# Side-chain swaps in a nanobody against IscA

The target is the Fe-S cluster assembly iron-binding protein IscA from Bacillales: MIITNEAELLLKEFLDAHGLEGIRLTVEAGDHGPQFSITFDEPQEFDVIQKIRGIRVAVDAQLTDTDLLVLDAEEGPGGRGIVLRS

The starting binder is a nanobody (VHH): QVQLQESGGGLVQAGGSLRLSCAASGYTVSEAYHAWYRQAPGKEREFVAAIGRDGITRYADSVKGRFTISRDNAKNTVYLQMNSLKPEDTAVYYCAAWVPRGGRLWYYWGQGTQVTVSS

The two are predicted to dock like this:
């Protein structure tokens, strides 16, 4: 997994403000098949923990094939967002 | 269209109390992360309080024991109860949200509400 410069800056601002160390990546069932979910939830017991650019990334043990994913920043209606791209 | 609307600001004497409200539309507050920030004239914006989806709260050291962040899911509203107010609490208070949606985390701000604490 890669975190872009833009995503790192935005995430660190938010994590520092909230006293959080990282993000949690999961897969949720959707109407059109599995989809990624990005949250600031605390790690769960069997998560695979990485530290990427100083950010703790907890990956749900059921998730595989995350090596090619890119965490990026993009513009949204009220400001900027964090998105996961493949 | 996500919107955050702050209200409840005003003028209060030191030692007084105010409750700020952040009415959210376009998403469900229980699904998102919320924070209050404040900015005094000529100063940088500073963190005040935050509440996660799990209901866990955090506070800046300068407001611990005096301020309480909460939410009411039925009213889709986030609150900041401010007690024992001091002149140094004078600022514009902003509500902010990080909203998980469709594999993204979207960041939104309200317009702010003025709080003025007189001696």
């Amino acid at each position: 997994m890669i975190i872009t410069n833009e995503a790192e800056l935005l995430l660190k601002e938010f994590l520092d403000a909230h006293g959080l160390e990282g993000i949690r990546l999961t897969v949720e069932a959707g109407d059109h098949g599995p989809q990624f979910s990005i949250t600031f939830d605390e790690p769960q017991e069997f998560d695979v923990i990485q530290k990427i650019r100083g950010i703790r990334v907890a990956v749900d043990a059921q998730l595989t094939d995350t090596d090619l994913l890119v965490l990026d920043a993009e513009e949204g209606p009220g400001g900027r967002g964090i998105v996961l791209r493949s | 269209q996500v919107q955050l609307q702050e209200s409840g600001g005003g003028l209060v004497q030191a030692g007084g109390s105010l409750r700020l409200s952040c009415a959210a539309s376009g998403y469900t507050v229980s699904e998102a992360y919320h924070a209050w920030y404040r900015q005094a004239p000529g100063k940088e914006r500073e963190f005040v309080a935050a509440i996660g989806r799990d209901g866990i709260t955090r506070y800046a050291d300068s407001v611990k024991g005096r301020f309480t962040i909460s939410r009411d899911n039925a009213k889709n509203t986030v609150y900041l109860q401010m007690n024992s107010l001091k002149p140094e609490d004078t600022a514009v208070y902003y509500c902010a949200a990080w909203v998980p949606r469709g594999g993204r985390l979207w960041y939104y701000w309200g317009q702010g509400t003025q709080v003025t604490v007189s001696s």

The site spans a target helix carrying Phe14, Ala17 and His18, a strand leading to the Phe40 loop, and two strands joined by a loop between Glu74 and Leu84. The binder's framework and CDR2 loop meet the helix, CDR1 lies against target Phe14 and Phe40, and CDR3 pairs its backbone with target Arg80 and Ile82. Numbering is sequential along each chain and follows no antibody scheme.

All structures and outcomes here are computed predictions, and none has been measured in a laboratory. Each mutant is made from and compared with the reference, meaning the best design so far.

(1) T28P changes a CDR1 threonine with no lasting target contact, and Y107L replaces a CDR3 tyrosine whose backbone hydrogen-bonds to that of target Arg80. The mutant ranks about level with the reference and is not kept. Binder Pro28 stays clear of the target and Leu107 retains the backbone bond, which suggests that the aromatic ring at 107 is dispensable.

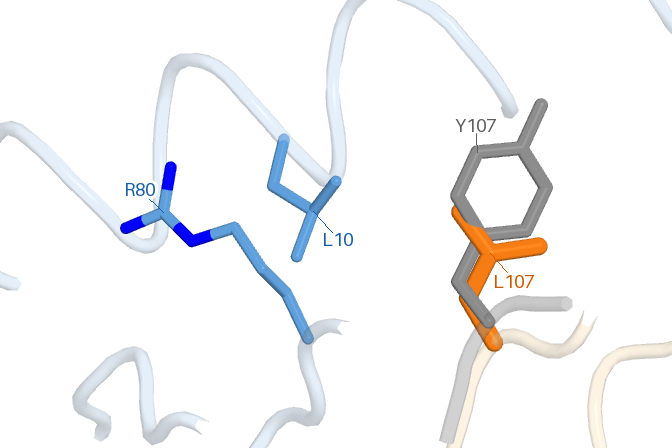
Y107L near target Leu10 and Arg80, with the old side chain gray, the new one orange and target residues blue. Only one of the repeated predictions is pictured each time, with dashes for its possible hydrogen bonds; some don't hold up in repeat predictions, and the text doesn't count them.

(2) A35K, A50V and R58N are made together. Binder Ala35 has no regular partner, whereas Ala50 rests on target His18 and Arg58 on His18 and Gly19. The modelled interface deteriorates sharply, and the swaps are dropped. The binder can no longer be placed reliably, so no new contacts can be read. Larger side chains at 35 or 50 may crowd the helix, but no swap is isolated.

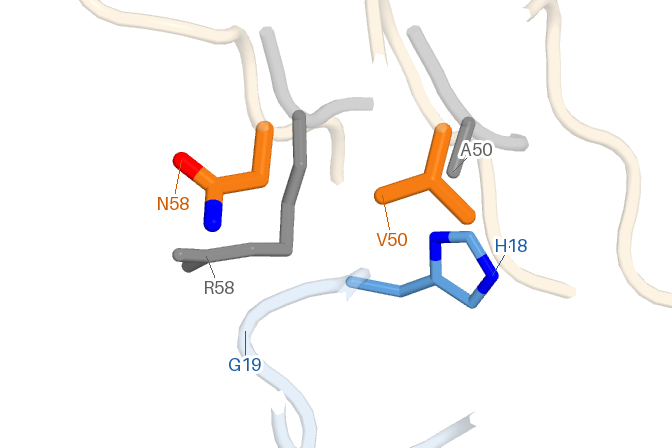
R58N and A50V beside target His18 and Gly19.

(3) Y33I, A35H and R104F alter CDR1 and CDR3. Binder Tyr33 lies against target Phe14 and Phe40, Ala35 has no regular partner, and Arg104 forms a salt bridge with target Glu74 while touching Val83. This mutant ranks far lower and is discarded. No dependable binding geometry emerges, and the lost ring, the lost charge pair or the added bulk at 35 could each be responsible.

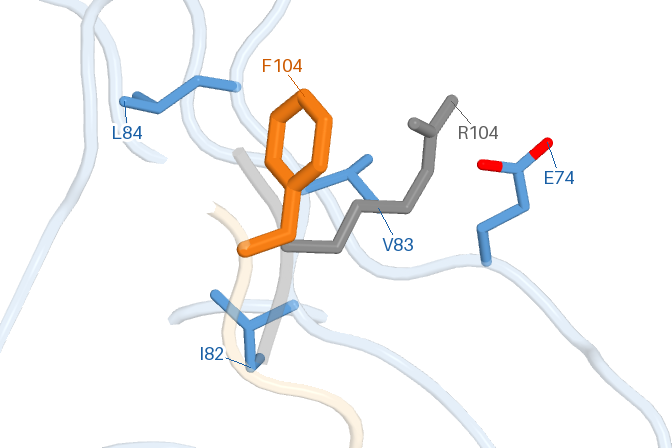
R104F with target Glu74, Ile82, Val83 and Leu84.

(4) H34N replaces a CDR1 histidine that only grazes target His18. It comes with R58N, where the arginine leans on target His18 and Gly19, and Y107L, at the backbone bond to target Arg80. The combination is predicted to improve binding and becomes the reference. Binder Asn34 makes no persistent contact, Asn58 hydrogen-bonds to the backbone of target His18, and Leu107 keeps its bond. Target His18 also gains a hydrogen bond from binder Tyr37 and packing from Phe47, while binder Tyr33 bonds to the backbone of target Asp41. The binder seems to settle better against the helix, although no single swap can be credited.

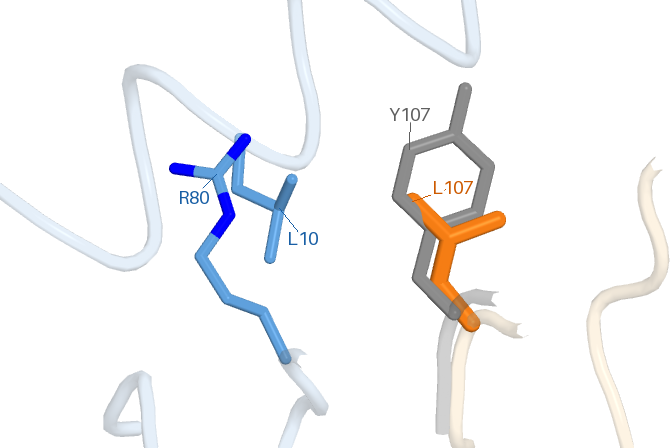
Y107L alongside target Leu10 and Arg80.

(5) Y33K and L105M change two neighbours of target Phe40. Binder Tyr33 covers target Thr39 and Phe40 and hydrogen-bonds to Asp41 and the backbone of Phe40 and Asp41. Binder Leu105 sits on target Ile38 and Phe40 and pairs its backbone with Ile82. Predicted binding is severely impaired, and the reference stands. The binder's placement is uncertain, plausibly because two flexible side chains pack less well around Phe40.

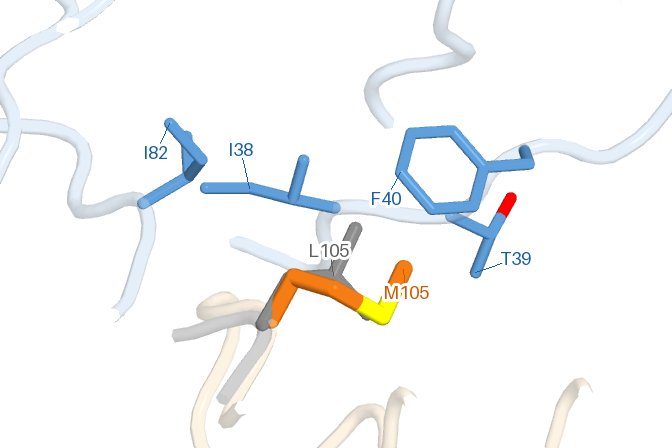
L105M, overlaid on the reference pose, with target Ile38, Thr39, Phe40 and Ile82.

(6) N58R restores the original arginine where binder Asn58 bonds to the backbone of target His18. The ranking is essentially unchanged, so Asn58 stays. Arg58 makes the same bond and also reaches target Leu20. Since either residue serves, and Y107L showed no benefit in mutant 1, H34N becomes a plausible source of the gain in mutant 4, though it is not tested alone.

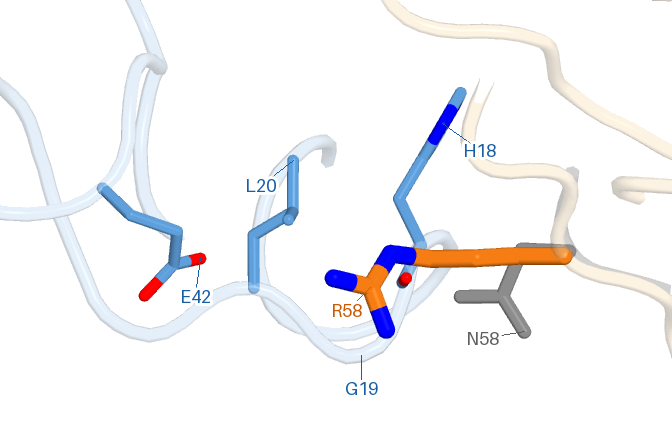
N58R with target His18, Gly19, Leu20 and Glu42.

(7) R104V removes the arginine that pairs with target Glu74 and touches Val83, while W106Y replaces a tryptophan spread over target Glu74 to Gly76, Arg80 and Gly81. The mutant ranks far lower and is set aside. Binder Val104 still touches Val83, and Tyr106 hydrogen-bonds to Glu74 and rests on Gly76 and Pro77. However, the salt bridge is gone, as are the hydrogen bonds from binder Tyr33 to target Phe40 and Asp41. A neutral hydrogen bond probably cannot replace the charge pair and broad indole ring together.

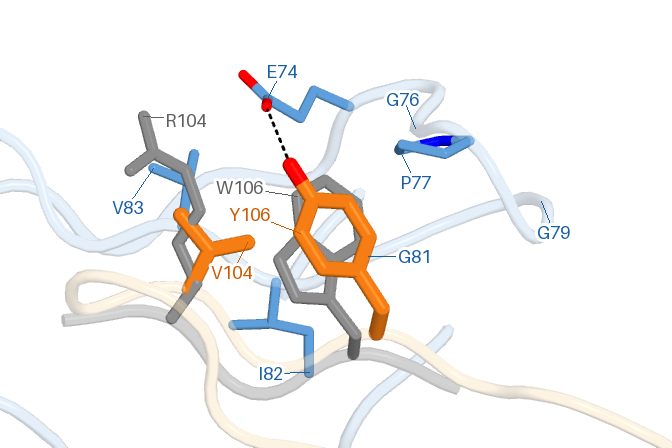
W106Y and R104V with target Glu74, Gly76, Pro77 and Val83.

(8) A35Y enlarges an alanine that just reaches target His18, and N58S shortens the asparagine bonded to that residue's backbone. The modelled interface holds steady, and neither swap is adopted. Binder Tyr35 packs against target Phe14 and His18, while Ser58 only brushes His18. Position 35 can evidently hold a large ring, so size alone is unlikely to explain any harm from lysine or histidine there.

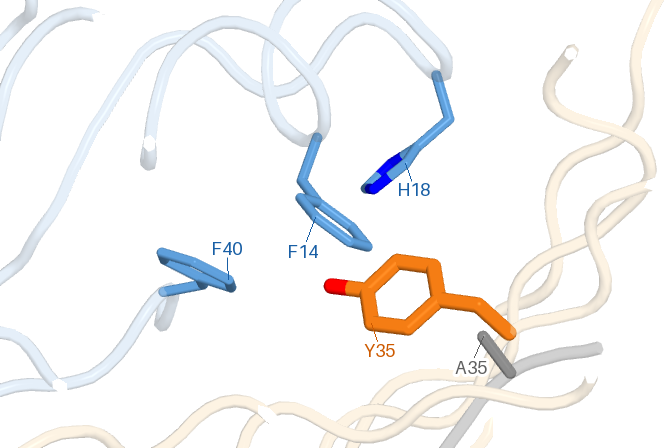
A35Y with target Phe14, His18 and Phe40.

(9) Y33K alone replaces the tyrosine that packs and hydrogen-bonds along target Thr39 to Asp41. The swap is predicted to impair binding and is not kept. Binder Lys33 retains only the packing against target Phe40, and binder Ala50 loses touch with target His18. No salt bridge forms with the nearby Asp41, so a positive charge appears to be a poor substitute for the phenol ring.

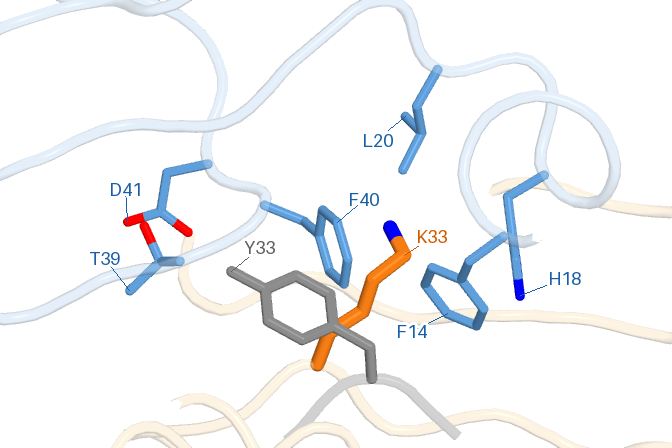
Y33K among target Phe14, His18, Leu20, Thr39, Phe40 and Asp41.

(10) G103H, L105W and Y108Q all fall in CDR3. Binder Gly103 pairs its backbone with target Phe36, Leu105 sits on target Ile38 and Phe40 and bonds to Ile82, and Tyr108 covers target Gly78. The modelled interface deteriorates, leaving the reference in place. Binder His103 hydrogen-bonds to target Gln35, Trp105 adds a bond to the Ile38 backbone, and Gln108 bonds to the Pro77 backbone. Binder Tyr33 trades its hydrogen bonds for packing against target Phe14 and His18. These contacts do not readily explain the decline.

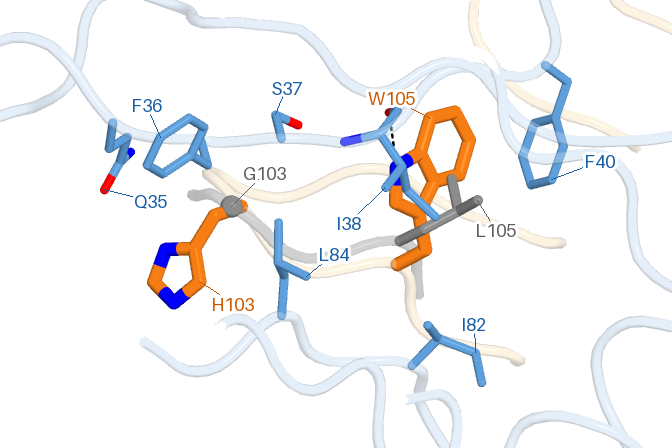
L105W and G103H with target Gln35, Phe36, Ile38, Phe40 and Ile82.

(11) Y33K is combined with A50T and L107I. In the reference, binder Tyr33 engages target Thr39 to Asp41, Ala50 touches target His18, and Leu107 bonds to the backbone of target Arg80. The mutant falls far below the reference and is dropped. No trustworthy complex is predicted. The loss exceeds that from Y33K alone, suggesting a further cost from one or both β-branched residues.

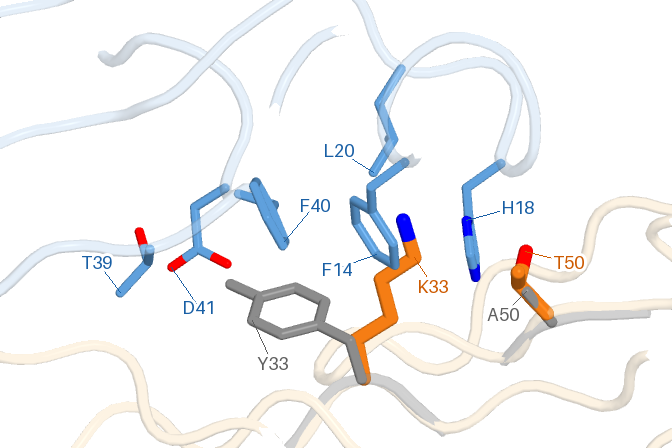
Y33K and A50T, overlaid on the reference pose, with target Phe14, His18, Phe40 and Asp41.

(12) Y33S keeps a hydroxyl but removes the ring that lies on target Thr39 and Phe40, beside Asp41. This single swap is predicted to impair binding greatly, and Tyr33 is retained. The binder finds no well-defined position. Serine is probably too short to supply the packing or to carry its hydroxyl to the target.

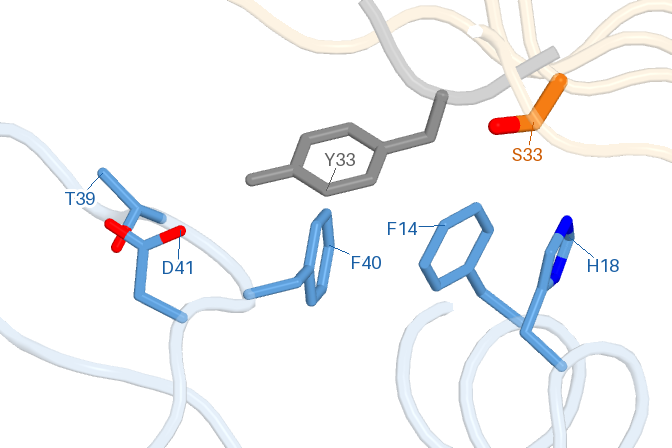
Y33S with target Phe14, His18, Thr39, Phe40 and Asp41.

(13) I56S changes a CDR2 isoleucine with no stable target contact, and G102S changes a CDR3 glycine that skims target Gln35. The mutant ranks higher, and both swaps pass into the reference. Binder Ser102 now hydrogen-bonds to Gln35, while Ser56 remains off the target. Either the new bond or a more polar CDR2 surface could account for the gain.

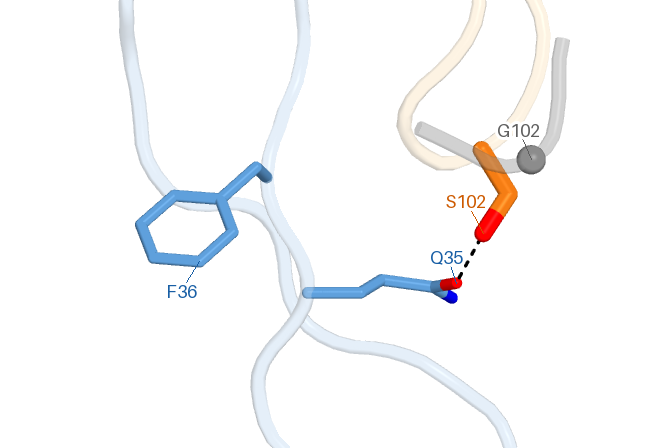
G102S beside target Gln35 and Phe36.

(14) Y33A truncates the tyrosine at target Thr39 to Asp41. N58H replaces an asparagine that now bonds to the backbone of target Ala17 and touches His18. A steep deterioration of the modelled interface follows, and both swaps are discarded. The complex is too uncertain to interpret, but loss of the ring is the likelier cause, given the effect of Y33S and the tolerance at 58 so far.

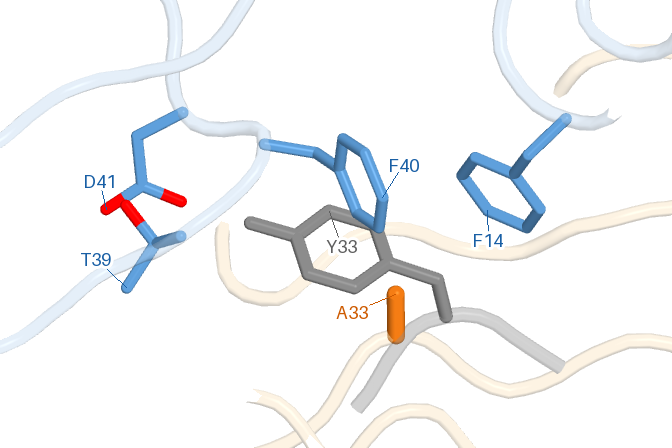
Y33A with target Phe14, Thr39, Phe40 and Asp41.

(15) G103P and L107G alter two backbone-pairing residues: binder Gly103 bonds to target Phe36 and Leu84, and Leu107 to target Arg80. The mutant ranks lower and is not carried forward. Gly107 keeps its bond, while Pro103 keeps the one to Leu84 and touches Val83 but loses Phe36, as expected for a residue without an amide hydrogen. Binder Ser102 switches from target Gln35 to the Phe36 backbone, and binder Asn58 and Trp98 lose contacts with target Ala17 and Ile82, respectively. Disturbed strand pairing is a likely cause, though flexibility at 107 may contribute.

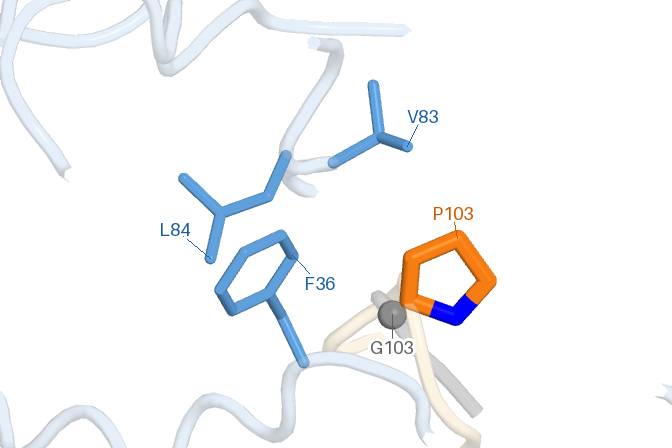
G103P with target Phe36, Val83 and Leu84.

(16) D54S replaces a CDR2 aspartate that has no consistent contact with the target. The modelled interface improves greatly, and this mutant becomes the reference. Ser54 also has no steady partner, but binder Tyr33 gives up its hydrogen bonds to target Phe40 and Asp41, packs against Phe14 and His18, and hydrogen-bonds to His18. In this model the adjacent binder Arg53 forms salt bridges with target Glu28 and Asp41, so removing a negative charge may ease the approach to that acidic patch. The shift of Tyr33 may not suffice by itself, since a similar one accompanies the decline in mutant 10.

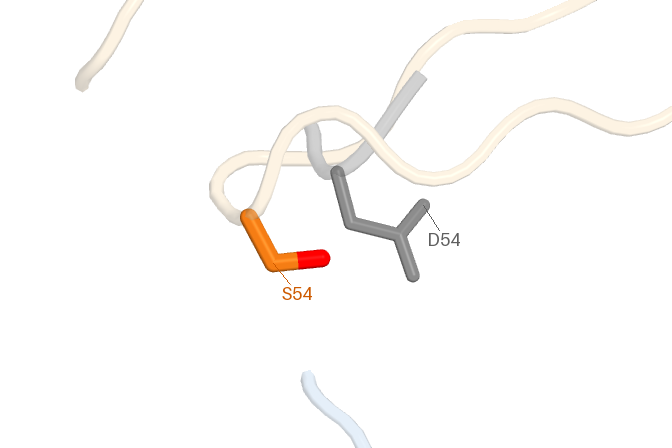
D54S, with no target residue near enough to be drawn.

(17) G52S adds a side chain at a CDR2 position with no regular target contact, and S102G removes the serine bonded to target Gln35. Predicted binding is about the same, and the reference is retained. Binder Ser52 finds no partner, and Gly102 only grazes target Gln35 and Phe36. Unless Ser52 compensates, the Gln35 bond matters little, and I56S may have contributed to the gain in mutant 13.

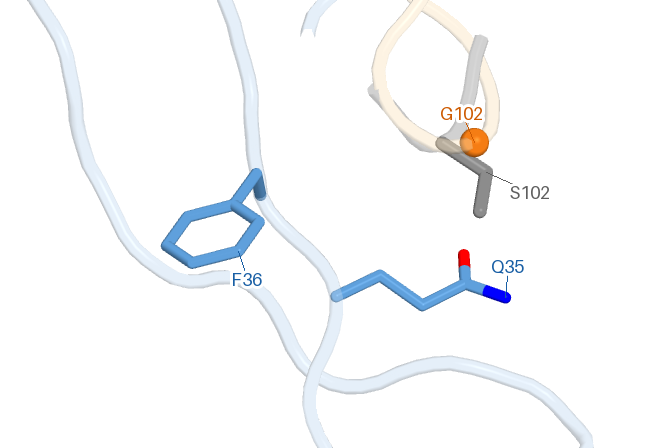
S102G beside target Gln35 and Phe36.

The best design overall is mutant 16, which carries H34N, D54S, I56S, R58N, G102S and Y107L. It ranks far higher than the start, and its interface is predicted with confidence.

Its sequence is: QVQLQESGGGLVQAGGSLRLSCAASGYTVSEAYNAWYRQAPGKEREFVAAIGRSGSTNYADSVKGRFTISRDNAKNTVYLQMNSLKPEDTAVYYCAAWVPRSGRLWLYWGQGTQVTVSS

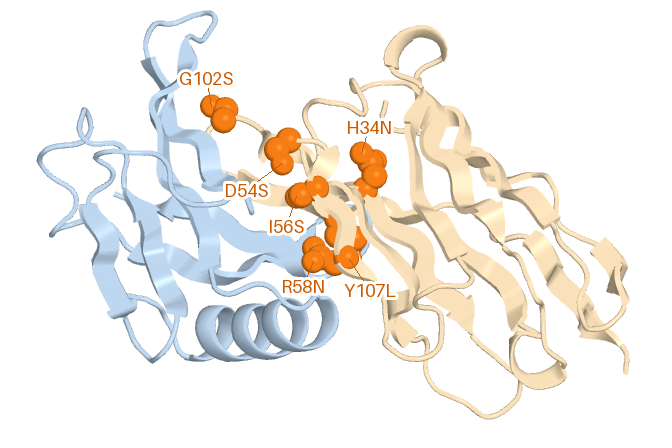
The whole final complex, with the target pale blue, the binder pale orange and side chains that differ from the start as orange spheres.

Against this target, the predictions favor an aromatic cluster around Phe14, His18 and Phe40. Tyrosine at binder position 33 has the clearest support, because every mutant lacking it ranks lower, including those with a single swap. Binder Tyr37, Phe47 and Trp98 complete the cluster in the model, although they are not varied.

In CDR3, the predictions favor a backbone that pairs with the target's strands. The preferred binder residues are Gly103 between target Phe36 and Leu84, a positive Arg104 opposite Glu74, an aliphatic Leu105 on Ile38 and Phe40, and a broad Trp106 over Gly76 and Pro77. This evidence comes from combined swaps, so it supports the segment more firmly than any one residue.

At the rim, the favored design has small, neutral polar residues at binder positions 34, 54 and 56, with Ser54 the best supported, and keeps a small Ala50 near the helix. Position 58 accepts asparagine, arginine or serine, 102 accepts glycine or serine, and 107 accepts tyrosine or leucine. The predictions argue against losing the ring at 33, placing an acidic side chain at 54 or, less certainly, introducing proline at 103 or giving up Arg104 and Trp106 together.